Side-chain swaps in a minibinder against a Galliscardovia ingluviei protein

The target is the polymerase nucleotidyl transferase domain-containing protein from Galliscardovia ingluviei.

Target sequence: MLSVQEIGDIAAPIARKVGVSELYLFGSQAKGTATSSSDIDFIYDFPENLSMSERAQNSRALRAKLREAFGTDVDMIRKTYLTEKKSDPMSELMRVAFVSDLNTYTVYRIV

Starting binder sequence: MSRKVVEDLAPVFLEYMKKALEEDGGGNELIKKAIERLEKYLNNPENEDDFRFIKRLFYSFAEDGSFLEFLD

Backbone model:
């Protein structure tokens, strides 16, 4: 099982190389209840000056590098998804559910 | 996402996918696959592999609409 500090030590340099301006850990890994096969959950964001195409490229690169480094599924969600109301009802329902769930966790900033 | 949130959203998202398939004309193989996996998960929510697949499906949906590429 990896600690929050061990996850941070691995993930921070990867995120910085890809150009991530913010990276947070949450979920079972942040609670200390993770098992060896648990997913790792991140919130991330890029500087405001990236285009949509650049963000998509860099998000895919970040996901691939983190999966390679941890050897397991890594889930990531962009911070602005959580903070910006969606016009699509299913997207908004999912956002509200995620935010409500997130309020019950400790969130650790890595970058 | 917690396991509870995934379990609560899955039936709602399943109906959303069924509607999307119908509006697409019924032949979209990626939407069909998503429906199949959601139904499999709901039939046995305790299965870890199915839970992780649905969790990842939801994260992909949340990111910029590229979730069908995830299924491919």
């Amino acid at each position: 099982m990896l600690s929050v500090q061990e996850i941070g030590d691995i993930a921070a340099p990867i995120a910085r190389k890809v150009g991530v301006s913010e990276l947070y850990l949450f979920g079972s890994q942040a609670k200390g209840t993770a098992t060896s096969s648990s997913d790792i959950d991140f919130i991330y964001d890029f500087p405001e000056n990236l285009s949509m195409s650049e963000r998509a490229q860099n998000s895919r690169a970040l996901r691939a590098k983190l999966r390679e480094a941890f050897g397991t599924d890594v889930d990531m969600i962009r911070k602005t998804y959580l903070t910006e109301k969606k016009s699509d009802p299913m997207s908004e329902l999912m956002r509200v559910a995620f935010v409500s769930d997130l309020n019950t966790y400790t969130v650790y900033r890595i970058v | 996402m917690s396991r509870k949130v995934v379990e609560d959203l899955a039936p709602v998202f399943l109906e959303y996918m069924k509607k999307a398939l119908e509006e697409d004309g019924g032949g979209n193989e990626l939407i069909k696959k998503a429906i199949e996996r959601l139904e499999k998960y709901l039939n046995n929510p305790e299965n870890e592999d199915d839970f992780r697949f649905i969790k990842r499906l939801f994260y992909s949906f949340a990111e910029d609409g590229s979730f069908l590429e995830f299924l491919d």

All structures and binding effects described here are computed predictions, and none has been measured.

Q: Is it true that Phe61Tyr, in the binder's third helix, would leave predicted binding unaffected?

A: Yes, essentially unaffected, so the starting binder remains the working design. Both rings rest against target Met90, Ser91 and Met94. The added hydroxyl hydrogen-bonds to target Asp88, and binder Glu63 gains a salt bridge to target Arg63, with no net benefit.

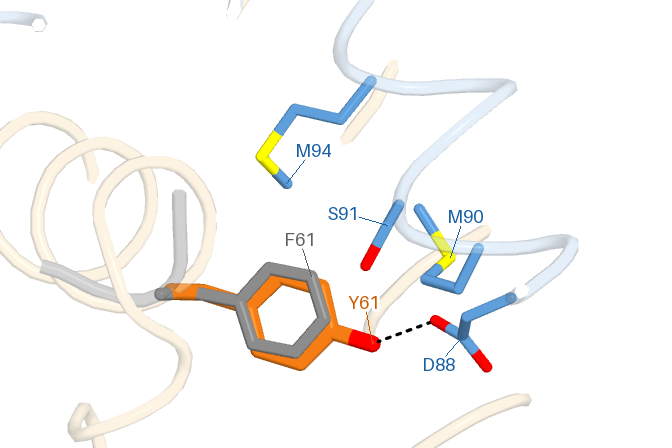
Phe61Tyr beside target Asp88, Met90, Ser91 and Met94, with the old side chain gray, the new one orange and target residues blue. Here and below, any dashes link polar atoms that lie close in one sampled model; the text goes by what most predictions agree on, which may be fewer bonds.

Q: Does the candidate with Leu9Met, in the first helix, lose predicted affinity?

A: No, it gains predicted affinity and becomes the working design. Methionine covers the same nonpolar patch as leucine, target Leu93, Met94 and Ala97, so the contacts alone do not explain the gain.

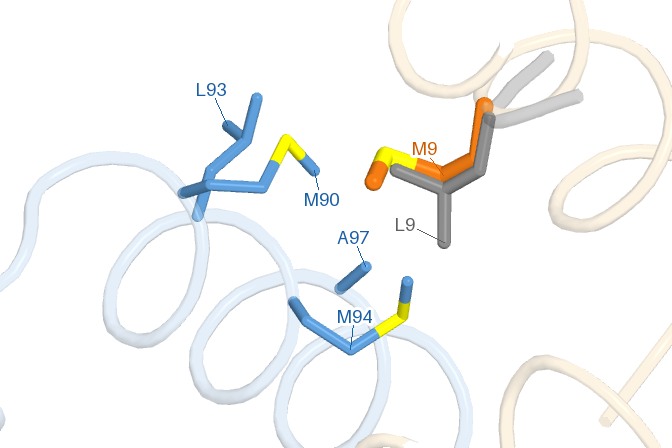
Leu9Met beside target Met90, Leu93, Met94 and Ala97.

Q: Does Tyr16Trp, in the first helix, improve modelled binding?

A: No, it makes modelled binding worse, and Tyr16 stays. The larger ring reaches target Ser91 as well as Met90, but binder Phe13 loses touch with that methionine and binder Ser2 loses a hydrogen bond to target Asp101. The extra bulk may shift how the helix sits.

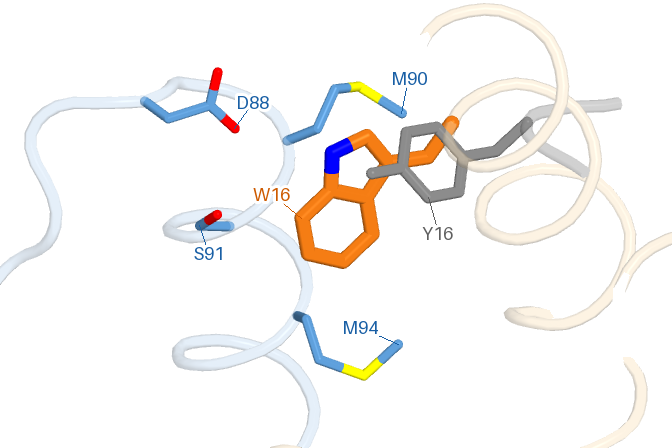
Tyr16Trp beside target Asp88, Met90, Ser91 and Met94.

Q: Is it true that Phe67Lys, in the fourth helix, would leave predicted binding unchanged?

A: No, predicted binding drops sharply, and the swap is discarded. Neither residue makes lasting contact with the target. One possibility is that phenylalanine supports the binder's own fold in a way that charged lysine cannot.

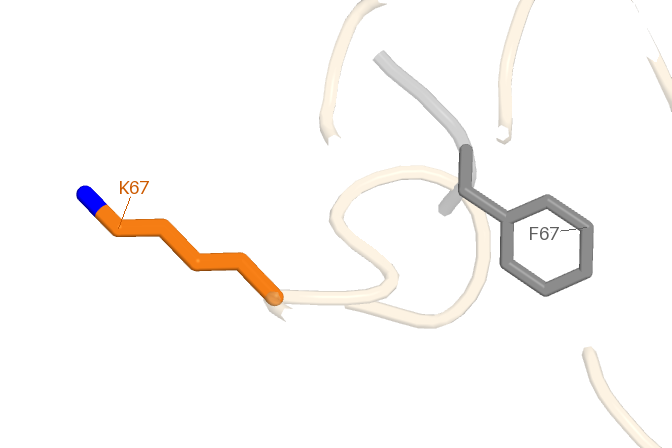
Phe67Lys, with the old binder laid onto the new pose and no target residue near enough to draw.

Q: Does the Met9Val candidate lose computed affinity?

A: No, computed affinity is about preserved, though the working design keeps Met9. The shorter valine still meets target Leu93 and Met94 but no longer reaches Ala97. Elsewhere, binder Val12 leaves target Met90, while binder Tyr59 gains a hydrogen bond to target Asp41, so the changes may offset each other.

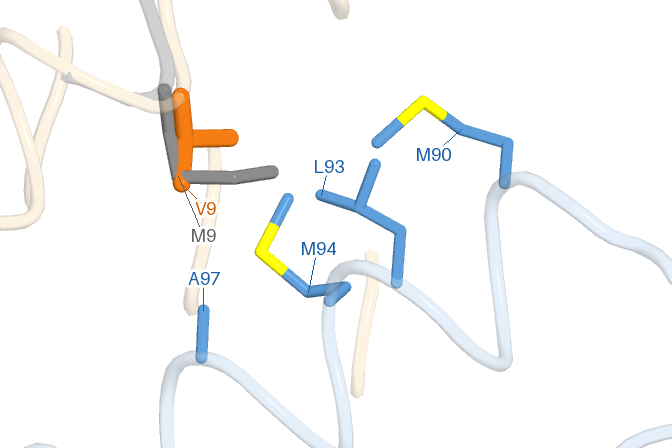
Met9Val beside target Met90, Leu93, Met94 and Ala97.

Q: Does Val5Gly, early in the first helix, improve predicted binding?

A: No, it makes predicted binding far worse and is not kept. Valine lies against target Ala97 and Asp101, whereas glycine holds neither, and binder Met9 also loses target Ala97. Removing the side chain probably leaves a gap, and glycine's flexibility may loosen the helix.

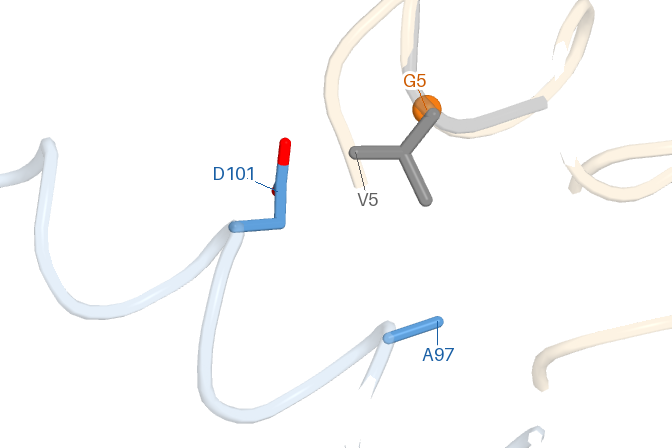
Val5Gly beside target Ala97 and Asp101.

Q: Would Phe61Tyr together with Phe70Asp, in the fourth helix, leave modelled binding unaffected?

A: No, modelled binding drops, and neither swap is kept. Binder Tyr61 retains the ring's packing and hydrogen-bonds to target Ser91. Binder Phe70 has no stable target contact, and aspartate there only grazes target Arg63. The earlier neutral result for Phe61Tyr casts suspicion on Phe70Asp, but that swap is not tested alone.

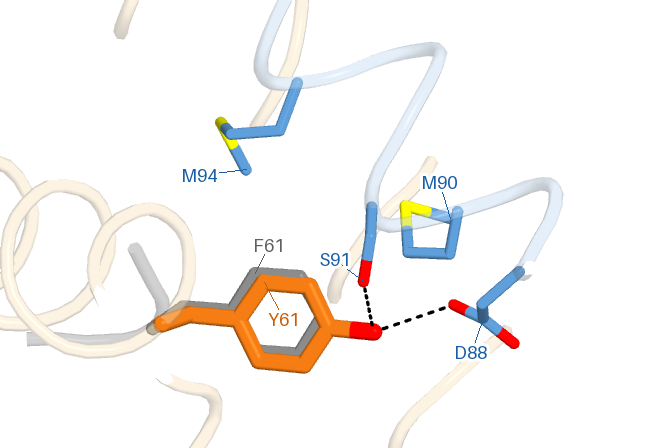
Phe61Tyr beside target Asp88, Met90, Ser91 and Met94.

Q: Does the candidate with Glu63Asn, in the loop after the third helix, lose predicted affinity?

A: Yes, predicted affinity is lost, so Glu63 stays. Glutamate hydrogen-bonds to target Tyr44 and forms a salt bridge with target Arg63. The shorter, neutral asparagine trades both for a hydrogen bond to the backbone of target Met76, apparently a poor exchange.

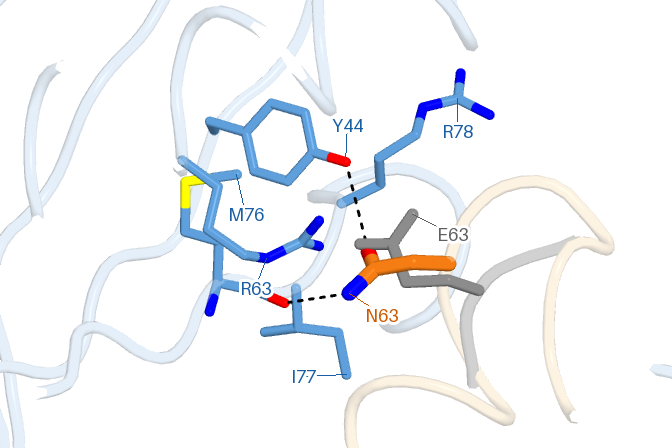
Glu63Asn beside target Tyr44, Arg63, Met76, Ile77 and Arg78.

Q: Do Ser2Thr, in the opening loop, and Arg56His, in the third helix, together improve computed binding?

A: No, computed binding is much worse, and both are dropped. Binder Thr2 touches target Asp101 and Tyr105, keeping serine's side-chain hydrogen bond to the aspartate but losing the backbone one. Binder His56 hydrogen-bonds to target Asp73 and Asp75 in place of arginine's salt bridge to Asp73. A mostly neutral histidine may suit this acidic patch less well, though either swap could contribute.

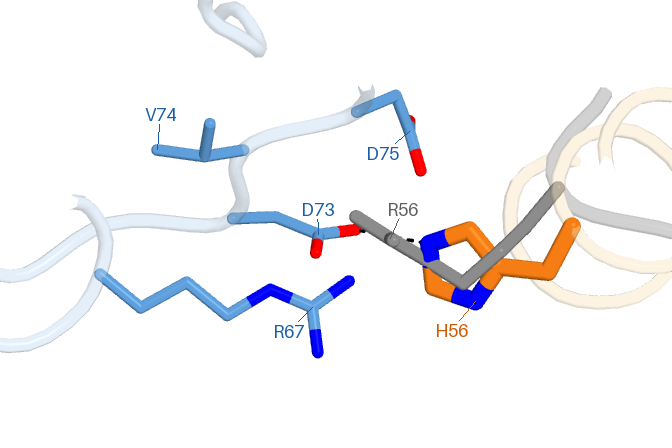
Arg56His beside target Arg67, Asp73, Val74 and Asp75.

Q: Is it true that Val5Thr with Asp72Gln, at the binder's C-terminus, would leave predicted binding unaffected?

A: No, predicted binding rises, and both swaps join the working design. Threonine has valine's branched shape and still rests on target Asp101, adding a hydrogen bond to it while giving up target Ala97. Binder position 72 has no persistent contact before or after, though shedding a negative charge might help near an acidic surface. The gain cannot be assigned to either swap alone.

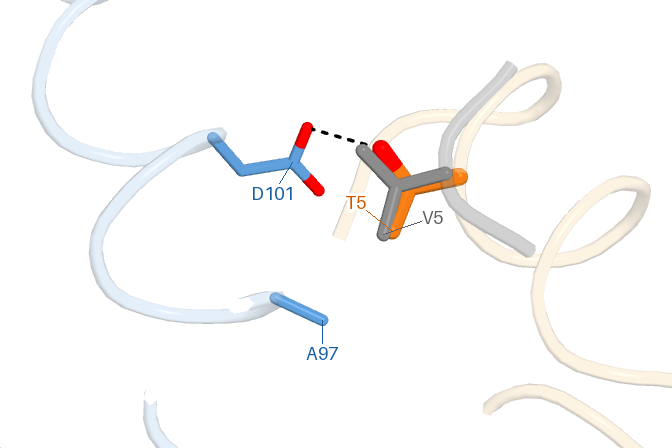
Val5Thr beside target Ala97 and Asp101.

Q: Does the candidate combining Val12Pro, in the first helix, with Glu63Phe lose modelled affinity?

A: Yes, a great deal of modelled affinity is lost, and the pair is set aside. Proline only brushes target Met90, which valine packs against, and it tends to disrupt helices. Phenylalanine finds new neighbours, including target Ile77, Tyr81 and Phe98, but forfeits glutamate's links to target Tyr44 and Arg63. Either change could be responsible.

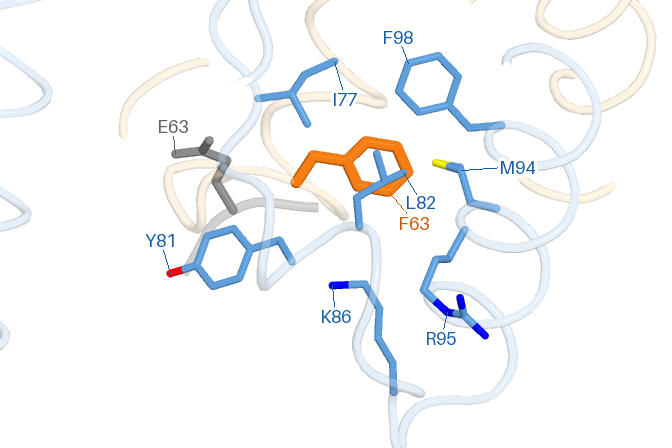
Glu63Phe beside target Ile77, Tyr81, Leu82, Met94, Arg95 and Phe98, with the old binder laid onto the new pose.

Q: Does Arg56Ile improve predicted binding?

A: No, it makes predicted binding far worse, and Arg56 stays. In the working design, arginine forms salt bridges with target Asp73 and Asp75 and hydrogen-bonds to the backbone of target Thr72. Isoleucine hardly reaches the aspartates. A long, positive side chain seems valuable here despite the like charge of nearby target Arg67.

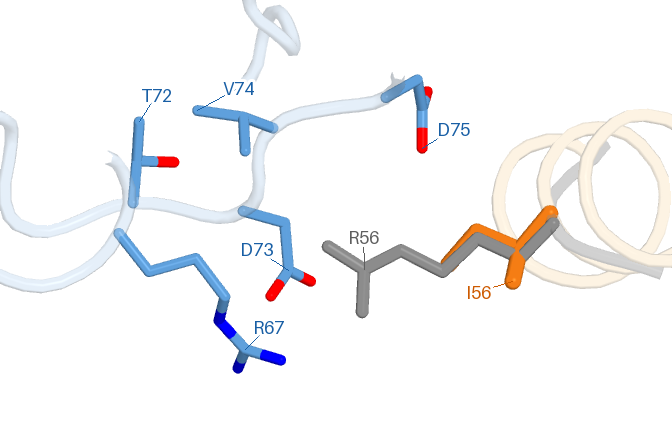
Arg56Ile beside target Arg67, Thr72, Asp73, Val74 and Asp75.

Q: Would Tyr59Gln, in the third helix, leave computed binding unaffected?

A: No, computed binding falls steeply, so Tyr59 is retained. Tyrosine hydrogen-bonds to target Asp41 while its ring fits against target Asp75, Met76, Ile77 and Phe98. Glutamine keeps only the contacts with Asp75 and Phe98, suggesting that the site suits a broad ring with a polar tip.

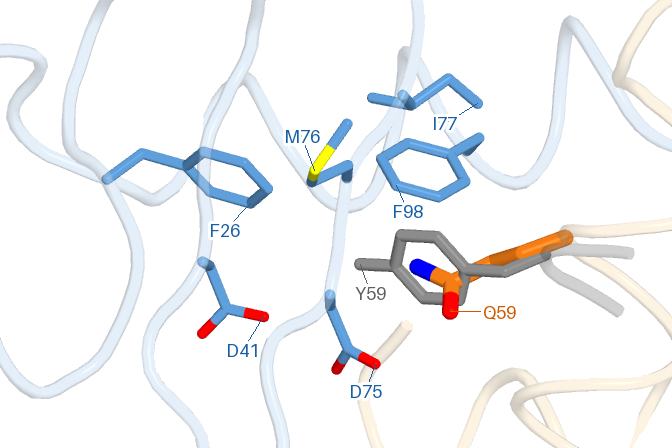
Tyr59Gln beside target Phe26, Asp41, Asp75, Met76, Ile77 and Phe98.

Q: Does the candidate with Tyr16Lys and Phe61Tyr lose predicted affinity?

A: Yes, the predicted loss is large, and neither swap carries forward. Binder Lys16 still touches target Met90, while binder Tyr61 gains a hydrogen bond to target Asp88 and loses target Met94. Since Phe61Tyr alone is neutral in the starting binder, lysine may be a poor substitute for a ring beside methionine, though a joint effect is also possible.

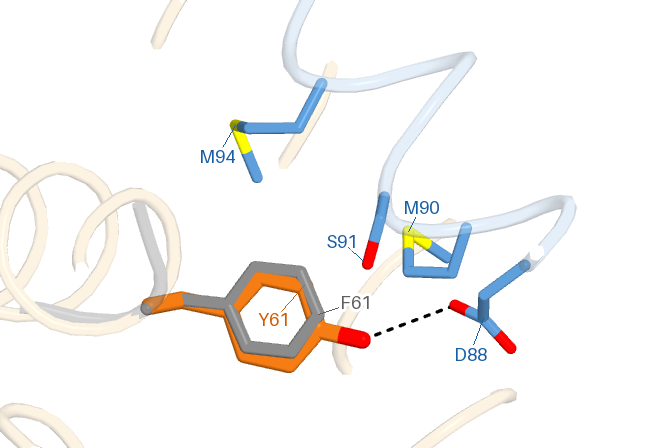
Phe61Tyr beside target Asp88, Met90, Ser91 and Met94.

Q: Does Phe61Pro improve modelled binding?

A: No, modelled binding is much worse, and Phe61 stays. Packing against target Met90, Ser91 and Met94 disappears, leaving a glancing contact with target Tyr81. Proline probably costs both the ring's nonpolar surface and some regularity in the third helix.

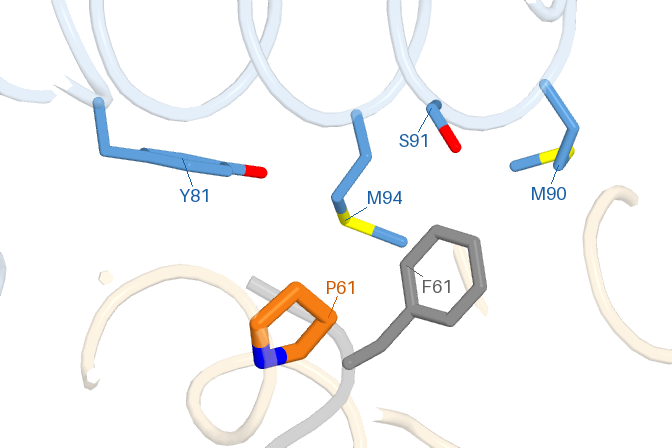
Phe61Pro beside target Tyr81, Met90, Ser91 and Met94.

Q: Is it true that Met1Lys, at the N-terminus, with Ala62Leu, in the third helix, would leave predicted binding unaffected?

A: No, predicted binding drops greatly, and the pair is rejected. In the working design, Met1 lies against target Ala97 and Phe98, and binder Ala62 against target Ile77, Tyr81 and Phe98. Charge or bulk might disturb this nonpolar area, but the candidate cannot be placed reliably on the target, so its contacts and the cause are uncertain.

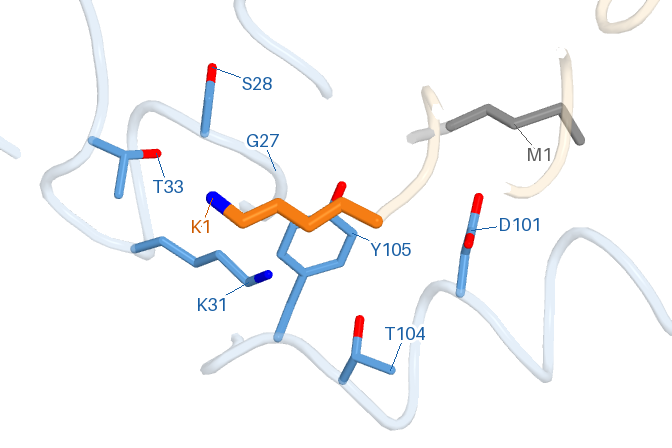
Met1Lys, with the candidate laid onto the earlier design's pose, near target Ser28, Lys31, Asp101 and Tyr105.

Q: Does the Ser2Gly candidate lose computed affinity?

A: No, computed affinity is roughly preserved, and the working design keeps Ser2. Glycine gives up the side-chain hydrogen bond to target Asp101 but retains the backbone one, which suggests that the hydroxyl is dispensable.

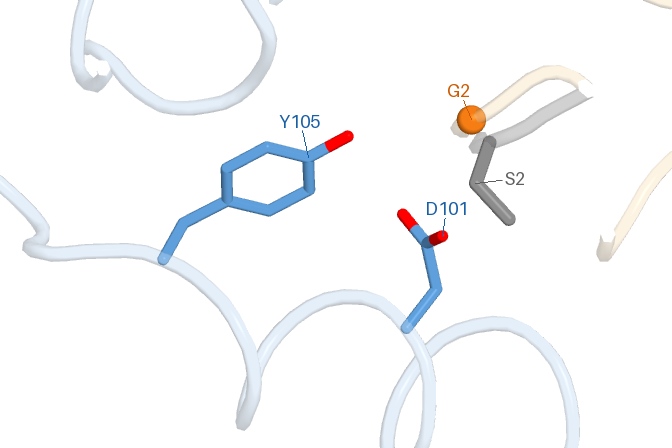
Ser2Gly beside target Asp101 and Tyr105.

The best design overall carries Val5Thr, Leu9Met and Asp72Gln. It is predicted to bind far better than the starting binder, and its interface is modelled with confidence.

Final binder sequence: MSRKTVEDMAPVFLEYMKKALEEDGGGNELIKKAIERLEKYLNNPENEDDFRFIKRLFYSFAEDGSFLEFLQ

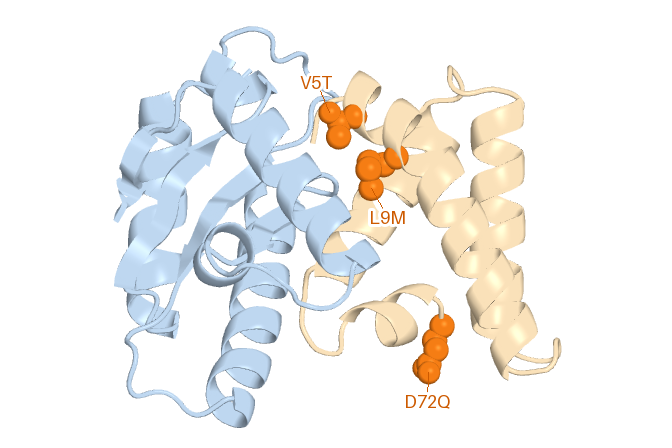
The whole final complex, with the target pale blue, the binder pale orange and the side chains that differ from the start as orange spheres.

The predictions favor a binder that covers the target's nonpolar surface at Met90, Leu93, Met94, Ala97 and Phe98. Binder Met1, Met9, Val12, Phe13, Tyr16, Phe58, Phe61 and Ala62 supply that cover. Position 9 does better with methionine than leucine, with valine about level with methionine. Position 16 prefers tyrosine to tryptophan, and position 61 accepts phenylalanine or, as a lone swap, tyrosine.

They also favor positive side chains at binder positions 52, 55 and 56, facing target Asp39, Asp41, Asp73 and Asp75, although only Arg56 is tested directly. Binder position 59 is best served by tyrosine's ring and hydroxyl, and position 63 by a glutamate reaching target Tyr44 and Arg63. Target Asp101 appears to suit a backbone hydrogen bond from binder position 2 and a small, branched side chain at position 5.

The predictions argue against glycine or proline in the contacting helices, against removing the charge at binder position 56 or 63, and against replacing binder Phe67, and possibly Phe70, with a charged residue, even though neither ring steadily touches the target.